A lone glycine, set in a strand that borders a helical surface, distinguished the binding site on the target, a putative quinol monooxygenase from Desulfosediminicola. The binder was a 126-residue nanobody, numbered sequentially along its chain. All structures and outcomes here came from computational prediction, and no affinity was measured.

Target sequence: MNTVYVTATVKAKPGMEKSLARELSAVVPKVRSEKGCLRYDLHISTDDVSTFLFYEIWESKEALEAHAKAPTLTTLQEKIADMIVSGEVRTWSEMNILM

Starting nanobody: QVQLVESGGGLVQAGDSLRLSCAASGRTDSFVSYGWFRQALGKEREFVAVIQLINGFAYYTDSVKGRFTISRDNAKNTVYLQMNSLKPEDTAVYYCARTREDYWTFQPKEEEFYYWGQGTQVTVSS

Modelled complex:
Amino acid sequence: MNTVYVTATVKAKPGMEKSLARELSAVVPKVRSEKGCLRYDLHISTDDVSTFLFYEIWESKEALEAHAKAPTLTTLQEKIADMIVSGEVRTWSEMNILM
Amino acid sequence: QVQLVESGGGLVQAGDSLRLSCAASGRTDSFVSYGWFRQALGKEREFVAVIQLINGFAYYTDSVKGRFTISRDNAKNTVYLQMNSLKPEDTAVYYCARTREDYWTFQPKEEEFYYWGQGTQVTVSS
Repeated sequence: MNTVYVTATVKAKPGMEKSLARELSAVVPKVRSEKGCLRYDLHISTDDVSTFLFYEIWESKEALEAHAKAPTLTTLQEKIADMIVSGEVRTWSEMNILM
Repeated sequence: QVQLVESGGGLVQAGDSLRLSCAASGRTDSFVSYGWFRQALGKEREFVAVIQLINGFAYYTDSVKGRFTISRDNAKNTVYLQMNSLKPEDTAVYYCARTREDYWTFQPKEEEFYYWGQGTQVTVSS
């Protein structure tokens, strides 16, 4: 089993930026306490206040699957569905770079 | 790769129900989204519904909310679109689509979907 890196990008509808930020911020401490969560950091774009990025590290694919099914995330998705114009999630593997 | 085969289309009367199926084969991945899109004669293809395979979260275009339900059966690698209270305006070719591996979306844009079926015709007469 290998560590899984995740980026999740969410863009707010015009006028929904603060509401979206509040909902996204509220889940961070809860997700950080989930089993297998190694990192869960929320970022806002430096030149577009409507765009947010989660950078996540999970100890395994199974940990990420459990997170994806957890009420914290599924409730968040329901709450924000009508606040956003786009949202995407991608997974990544760390490249082995010799230094 | 991935093949998607739609079925269940047909001719029905306004007010009827119809269930579309999308059977997926080939490479599997739990971190994908499936979508239904439709194209009426002379119009651009439009988003209808999307489901995240891993957790079943679904999102719908406004004109079908409350009437259509997207669902999945992971054991059968099949996604469904239950269409209730059909209207003549729902007449279109319906396409099933899936994102590429390790990519899923909350608000799908057509360009985010990599694999597409050939479509199934739904015709709703008044």

In the starting model, the nanobody's CDR3 loop ran along that strand, pairing backbone to backbone with the glycine, Gly87, and with target Val89 and Thr91. CDR1 lay against target Lys61, Leu64 and Glu65, while CDR2 covered the helical surface from Glu65 to Ala81. Each mutant was built from and compared with the reference, the best design up to that point.

Combining I54Y in CDR2 with F106S in CDR3 was predicted to diminish binding sharply. Binder Ile54 had rested on target Glu65, Ala68 and Lys69, and Phe106 on target Ile84, Gly87 and Val89. The mutant could not be placed reliably, so crowding by tyrosine and loss of nonpolar packing with serine remained conjectures.

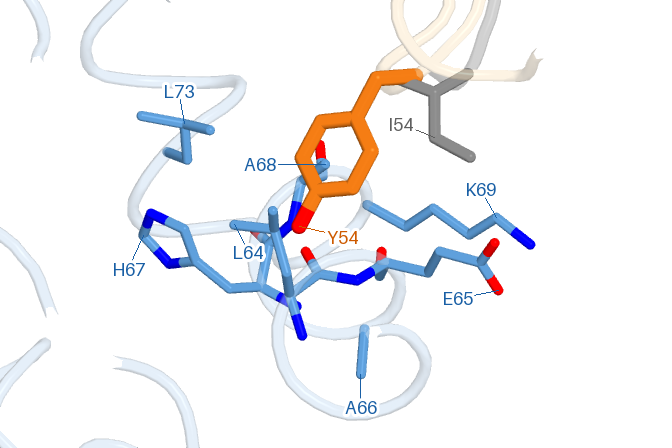
I54Y laid onto the reference pose, with the old side chain gray, the new one orange, and target residues including Glu65, Ala68 and Lys69 blue. Here and below, any dashes link polar atoms that lie close in one sampled model; only those that persist from model to model count as bonds in the text.

The CDR3 edits D102G and Q107T were predicted to boost binding, and both entered the reference. Binder Gly102 kept the backbone pairing with target Thr91 without aspartate's extra hydrogen bond, suggesting that bond was dispensable. Binder Gln107 had reached the backbone of target Ala81 and lain along Ile84 to Ser86. The shorter threonine touched Ser86 and bonded to the Gly87 backbone, possibly reinforcing the strand pairing.

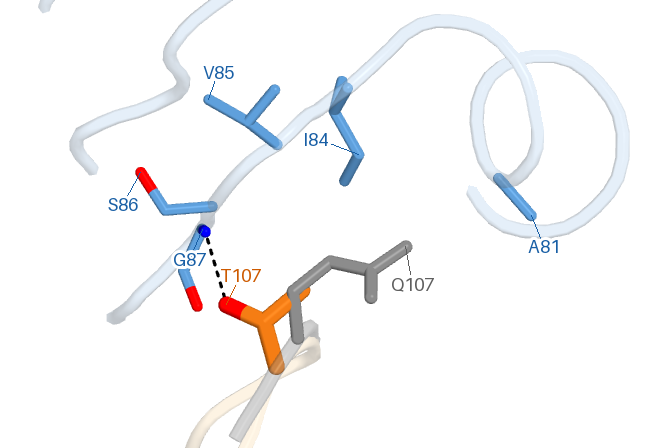
Q107T beside target Ala81, Ile84, Val85, Ser86 and Gly87.

D29Y in CDR1 with W104L in CDR3 was predicted to be neutral, leaving the reference unchanged. Binder Asp29's salt bridge to target Lys61 disappeared, and Leu104 held on to target Val89 but not Thr91. Binder Phe31 traded target Lys61 and Glu65 for Val89 and Thr91, perhaps compensating for the missing tryptophan ring.

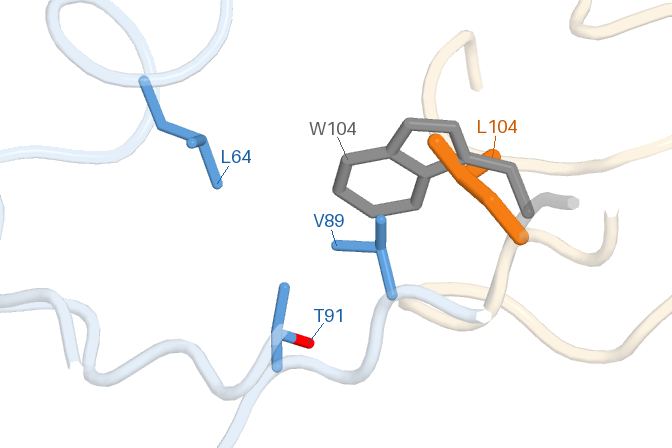
W104L with target Leu64, Val89 and Thr91.

Predicted affinity was much lower with I54D in CDR2 and T105H in CDR3, and no dependable binding geometry emerged. Aspartate would put a negative charge where isoleucine had touched the target's acidic Glu65, while histidine might not reproduce binder Thr105's hydrogen bond to the target Gly87 backbone. Either could have contributed.

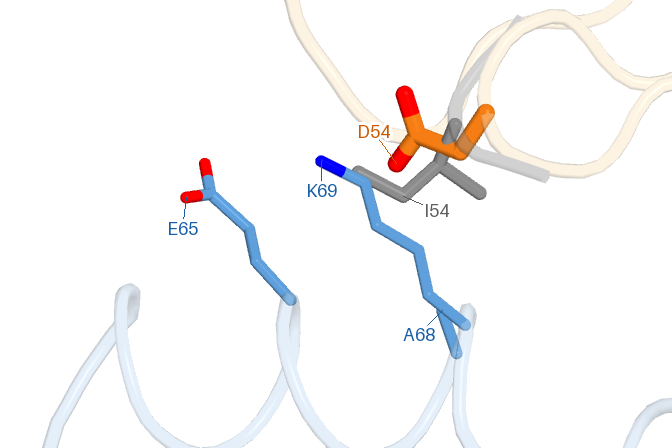
I54D near target Glu65, Ala68 and Lys69.

A mutant spanning all three loops, F31D, Q52L and G102S, was predicted to be strongly deleterious. Binder Asp31 gained a salt bridge to target Lys61, but sat near the like-charged Glu65 and lacked phenylalanine's packing against the helix. Binder Leu52 could not replace glutamine's hydrogen bond to target Gln77, and Ser102 lost the backbone pairing with target Thr91. Binder Asp29 also lost its bridge to Lys61, so the new ion pair probably offered little compensation.

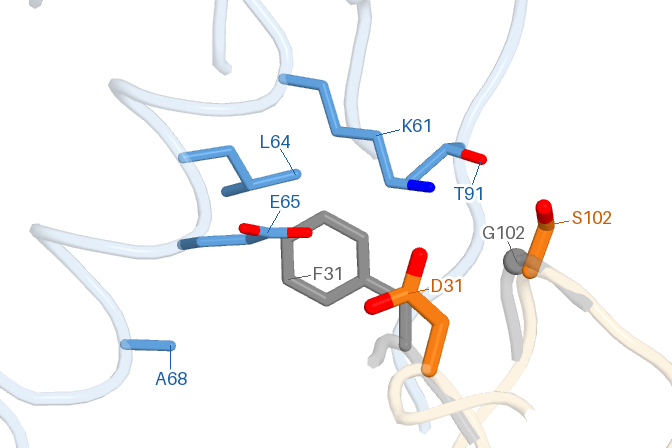
F31D and G102S with target Lys61, Leu64, Glu65 and Thr91.

S30E in CDR1, N55R in CDR2 and G102L in CDR3 were together predicted to be very harmful. The original residues had formed hydrogen bonds with target Glu65, the Ala68 backbone and the Thr91 backbone, respectively. Repulsion between glutamates or excess bulk might have disrupted these, but the modelled complex was too uncertain to tell.

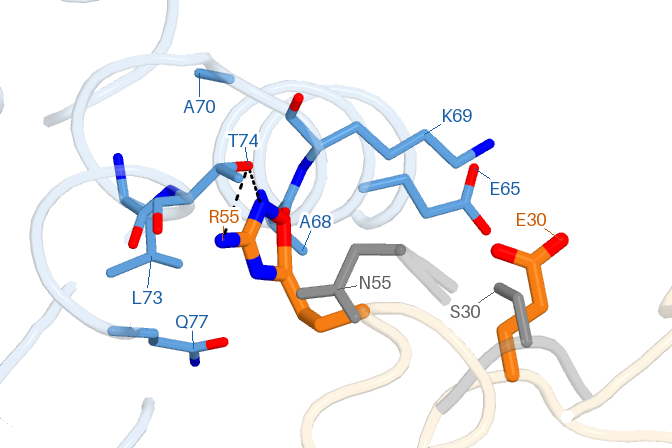
N55R and S30E among target Glu65, Ala68, Lys69 and Thr74.

I54V in CDR2, with Y103I and F106I in CDR3, was predicted to be beneficial, and all three were carried forward. Binder Val54 retained target Glu65 and Ala68, leaving Lys69 to binder Asn55. Ile103 still lay against target Glu88 and Arg90, without tyrosine's hydrogen bond. Ile106 kept phenylalanine's contacts and added target Ala81, suggesting that a branched aliphatic group suited the junction of helix and strand. Binder Tyr59 and framework Lys65 also engaged target Asp82, and no single edit could be credited.

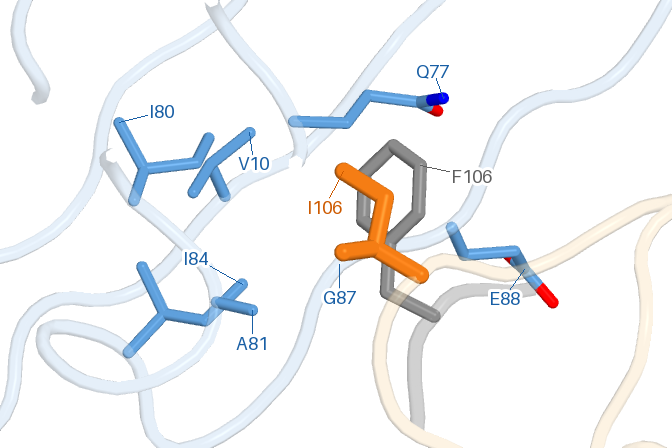
F106I surrounded by target Gln77, Ile80, Ala81, Ile84 and Gly87.

With F31R, N55F and T105H, one edit per loop, predicted affinity was far lower. No trustworthy complex was obtained. The edits replaced the ring lying on target Leu64 and removed the side chains that bonded to the backbone at target Ala68 and Gly87, any of which could have mattered.

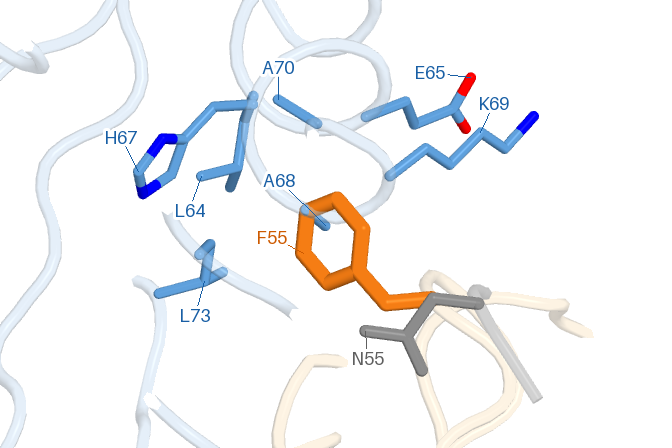
N55F laid onto the reference pose near target Glu65, Ala68 and Lys69.

F31P in CDR1 plus G102R in CDR3 was predicted to diminish binding greatly, and the nanobody's position was again unresolved. Proline restricts the backbone and would probably cover less of the target helix than phenylalanine had. Arginine may have been hard to accommodate where glycine paired with target Thr91.

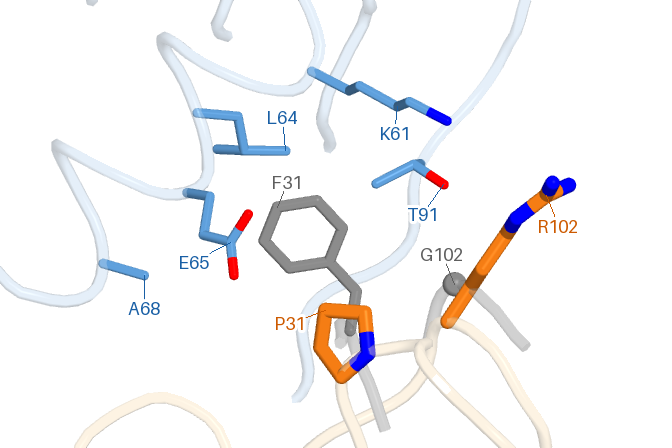
G102R and F31P with target Lys61, Leu64, Glu65 and Thr91.

The CDR2 pair F57Y and Y59L was predicted to be harmful. Binder Tyr57 stayed against target Gln77 and Glu78 and added a hydrogen bond to the Gln77 backbone. Leu59, however, only grazed target Ala81 and could not bond to Asp82, which also lost its salt bridge with binder Lys65. These losses apparently outweighed the added bonding.

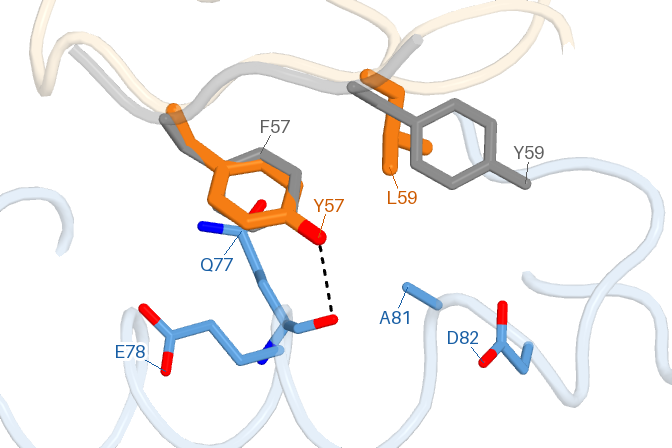
F57Y and Y59L along target Gln77, Glu78, Ala81 and Asp82.

Predicted affinity was lower for the mutant carrying F31Y in CDR1 and W104Y in CDR3. Binder Tyr31 kept target Lys61 and Leu64 but lost Glu65, as did binder Ser30 and Val54. Tyr104 remained paired with target Val89 without reaching Thr91. Keeping both positions aromatic thus seemed insufficient to preserve the fit.

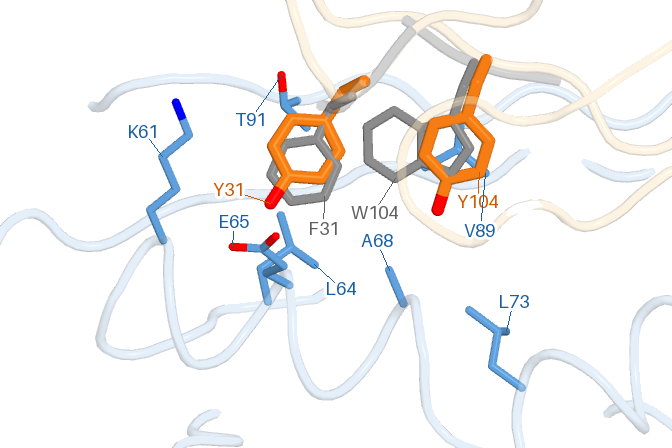
W104Y and F31Y facing target Lys61, Leu64, Glu65, Val89 and Thr91.

In CDR3, I106V with K109R was predicted to be deleterious. Binder Val106, one carbon smaller, retained target Ile84 and the backbone bond to Gly87 but no longer reached Gln77 or Ala81, probably underfilling the junction. Arg109 gave up lysine's contact with target Ser86 and merely brushed Glu88. The bond from binder Tyr59 to target Asp82 also disappeared.

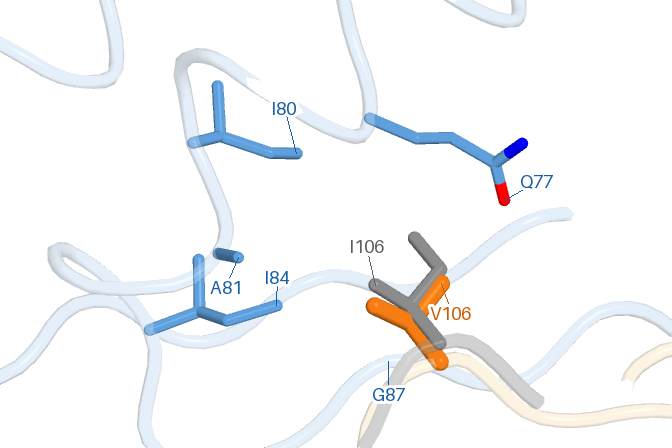
I106V with target Gln77, Ala81, Ile84 and Gly87.

The reversions V54I and I106F, joined by E112H in CDR3, were predicted to diminish binding. Binder Ile54 regained target Lys69, and His112 removed a negative charge close to target Glu88. Phe106, however, exchanged target Gln77 and Ala81 for Val89, and binder Tyr59 lost its bond to target Asp82. A looser hold on the helix may have cost more than the charge relief returned.

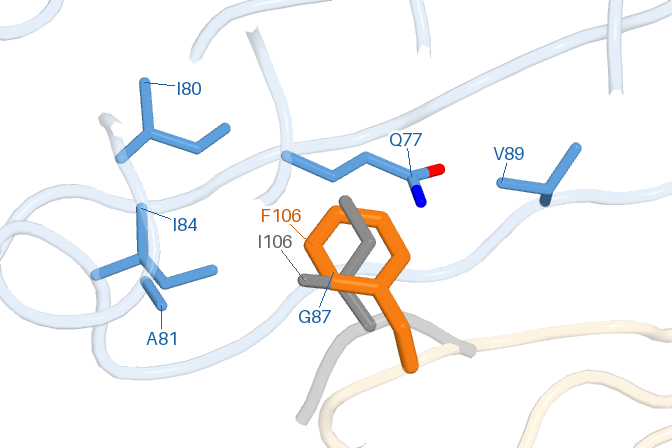
I106F among target Gln77, Ala81, Ile84, Gly87 and Val89.

F57Y in CDR2, alongside I106R and E112N in CDR3, was predicted to be highly deleterious. The nanobody shifted, with Arg106 forming a salt bridge to target Asp82 and abandoning Ile84 and the Gly87 pairing. Binder Tyr57 moved to target Thr74, Asn112 made no lasting contact, and Tyr59 left the helix. A charge at the largely nonpolar junction plausibly drove the rearrangement.

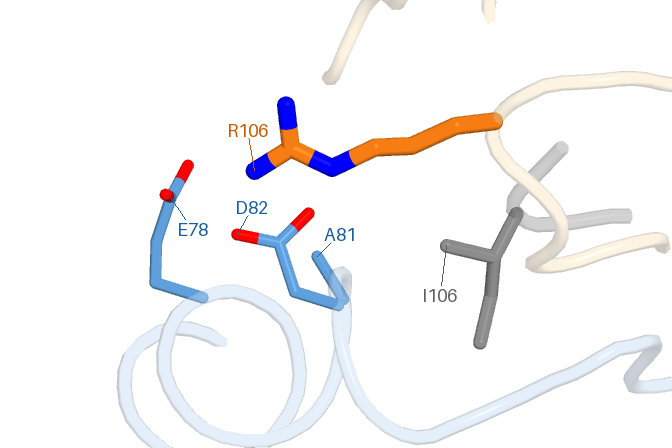
I106R near target Glu78, Ala81 and Asp82, with the old binder laid onto the new pose.

Predicted affinity was higher with the CDR3 edits T105V and K109V, which joined the reference. Binder Val105 gave up threonine's hydrogen bond to target Gly87 and settled against Glu88, which binder Ile103 released. Val109 had only a marginal contact with target Ser86, where lysine had rested. Valine's preference for extended backbones may have helped, but the contacts alone did not explain the gain.

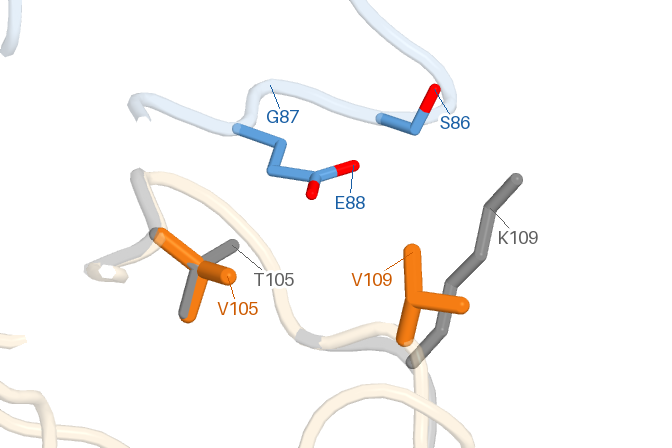
T105V and K109V beside target Ser86, Gly87 and Glu88.

W104I together with I106F, both in CDR3, was predicted to be harmful. Both backbone pairings survived, but binder Ile104 lacked tryptophan's packing against target Val89 and Thr91, and Phe106 lost target Gln77 and Ala81. Binder Tyr59 again released target Asp82. The strand pairing appeared to need side-chain support.

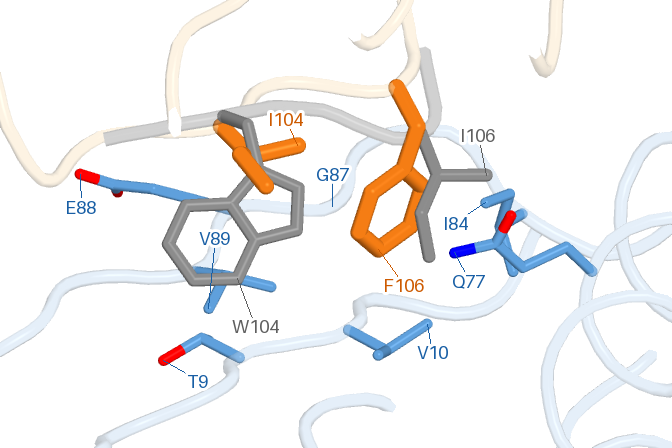
I106F and W104I with target Gln77, Ile84, Gly87 and Val89.

F57I and Y59F in CDR2, with V105I in CDR3, were predicted to diminish binding substantially. Binder Ile57 traded target Glu78 for Thr74, while Ile105 stayed on target Glu88. Phe59 still touched target Ala81 but had no hydroxyl for Asp82. Even the unedited binder Ile106 lost target Gln77 and Ala81, suggesting that CDR2 helped seat CDR3 against the helix.

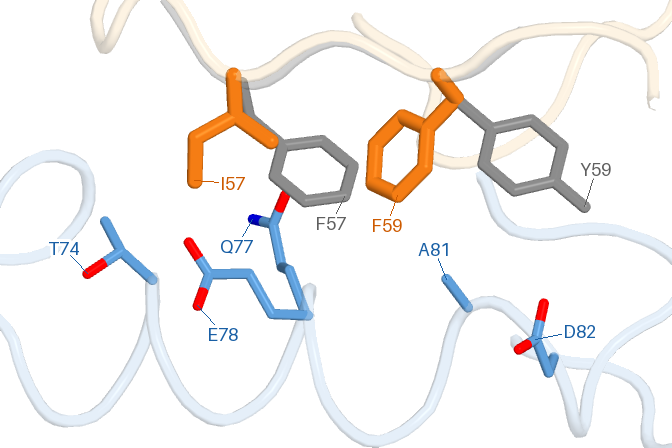
F57I and Y59F along target Thr74, Gln77, Glu78, Ala81 and Asp82.

The best design overall carried I54V, D102G, Y103I, T105V, F106I, Q107T and K109V. Its interface was modelled with confidence, and its predicted affinity was far higher than that of the starting nanobody.

Final sequence: QVQLVESGGGLVQAGDSLRLSCAASGRTDSFVSYGWFRQALGKEREFVAVIQLVNGFAYYTDSVKGRFTISRDNAKNTVYLQMNSLKPEDTAVYYCARTREGIWVITPVEEEFYYWGQGTQVTVSS

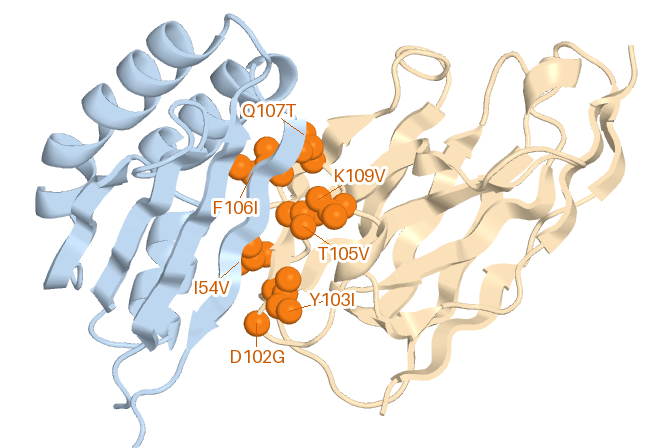
The whole final complex, with the target pale blue, the binder pale orange, and side chains that differ from the start as orange spheres.

The predictions favored a binder whose positions 102, 104 and 106 paired with the target backbone at Thr91, Val89 and Gly87. The preferred CDR3 had glycine at 102, branched side chains at 103, 105, 107 and 109, and isoleucine at 106 spanning helix and strand. Tryptophan at 104 covered target Val89 and Thr91, although leucine was tolerated in one mutant.

On the helical surface, the predictions favored phenylalanine at binder positions 31 and 57, a compact nonpolar residue at 54, and hydrogen-bonding side chains at 30, 52 and 55. They also favored tyrosine at 59, whose bond to target Asp82 was repeatedly absent when predicted affinity fell. Disfavored mutants included those with charge or proline at 31, aspartate or tyrosine at 54, bulky residues at 55 or 102, histidine at 105, or serine, valine or arginine at 106. Because edits always came in combination, these preferences remained inferences, but a new salt bridge or hydrogen bond repeatedly failed to make up for lost packing against the helices.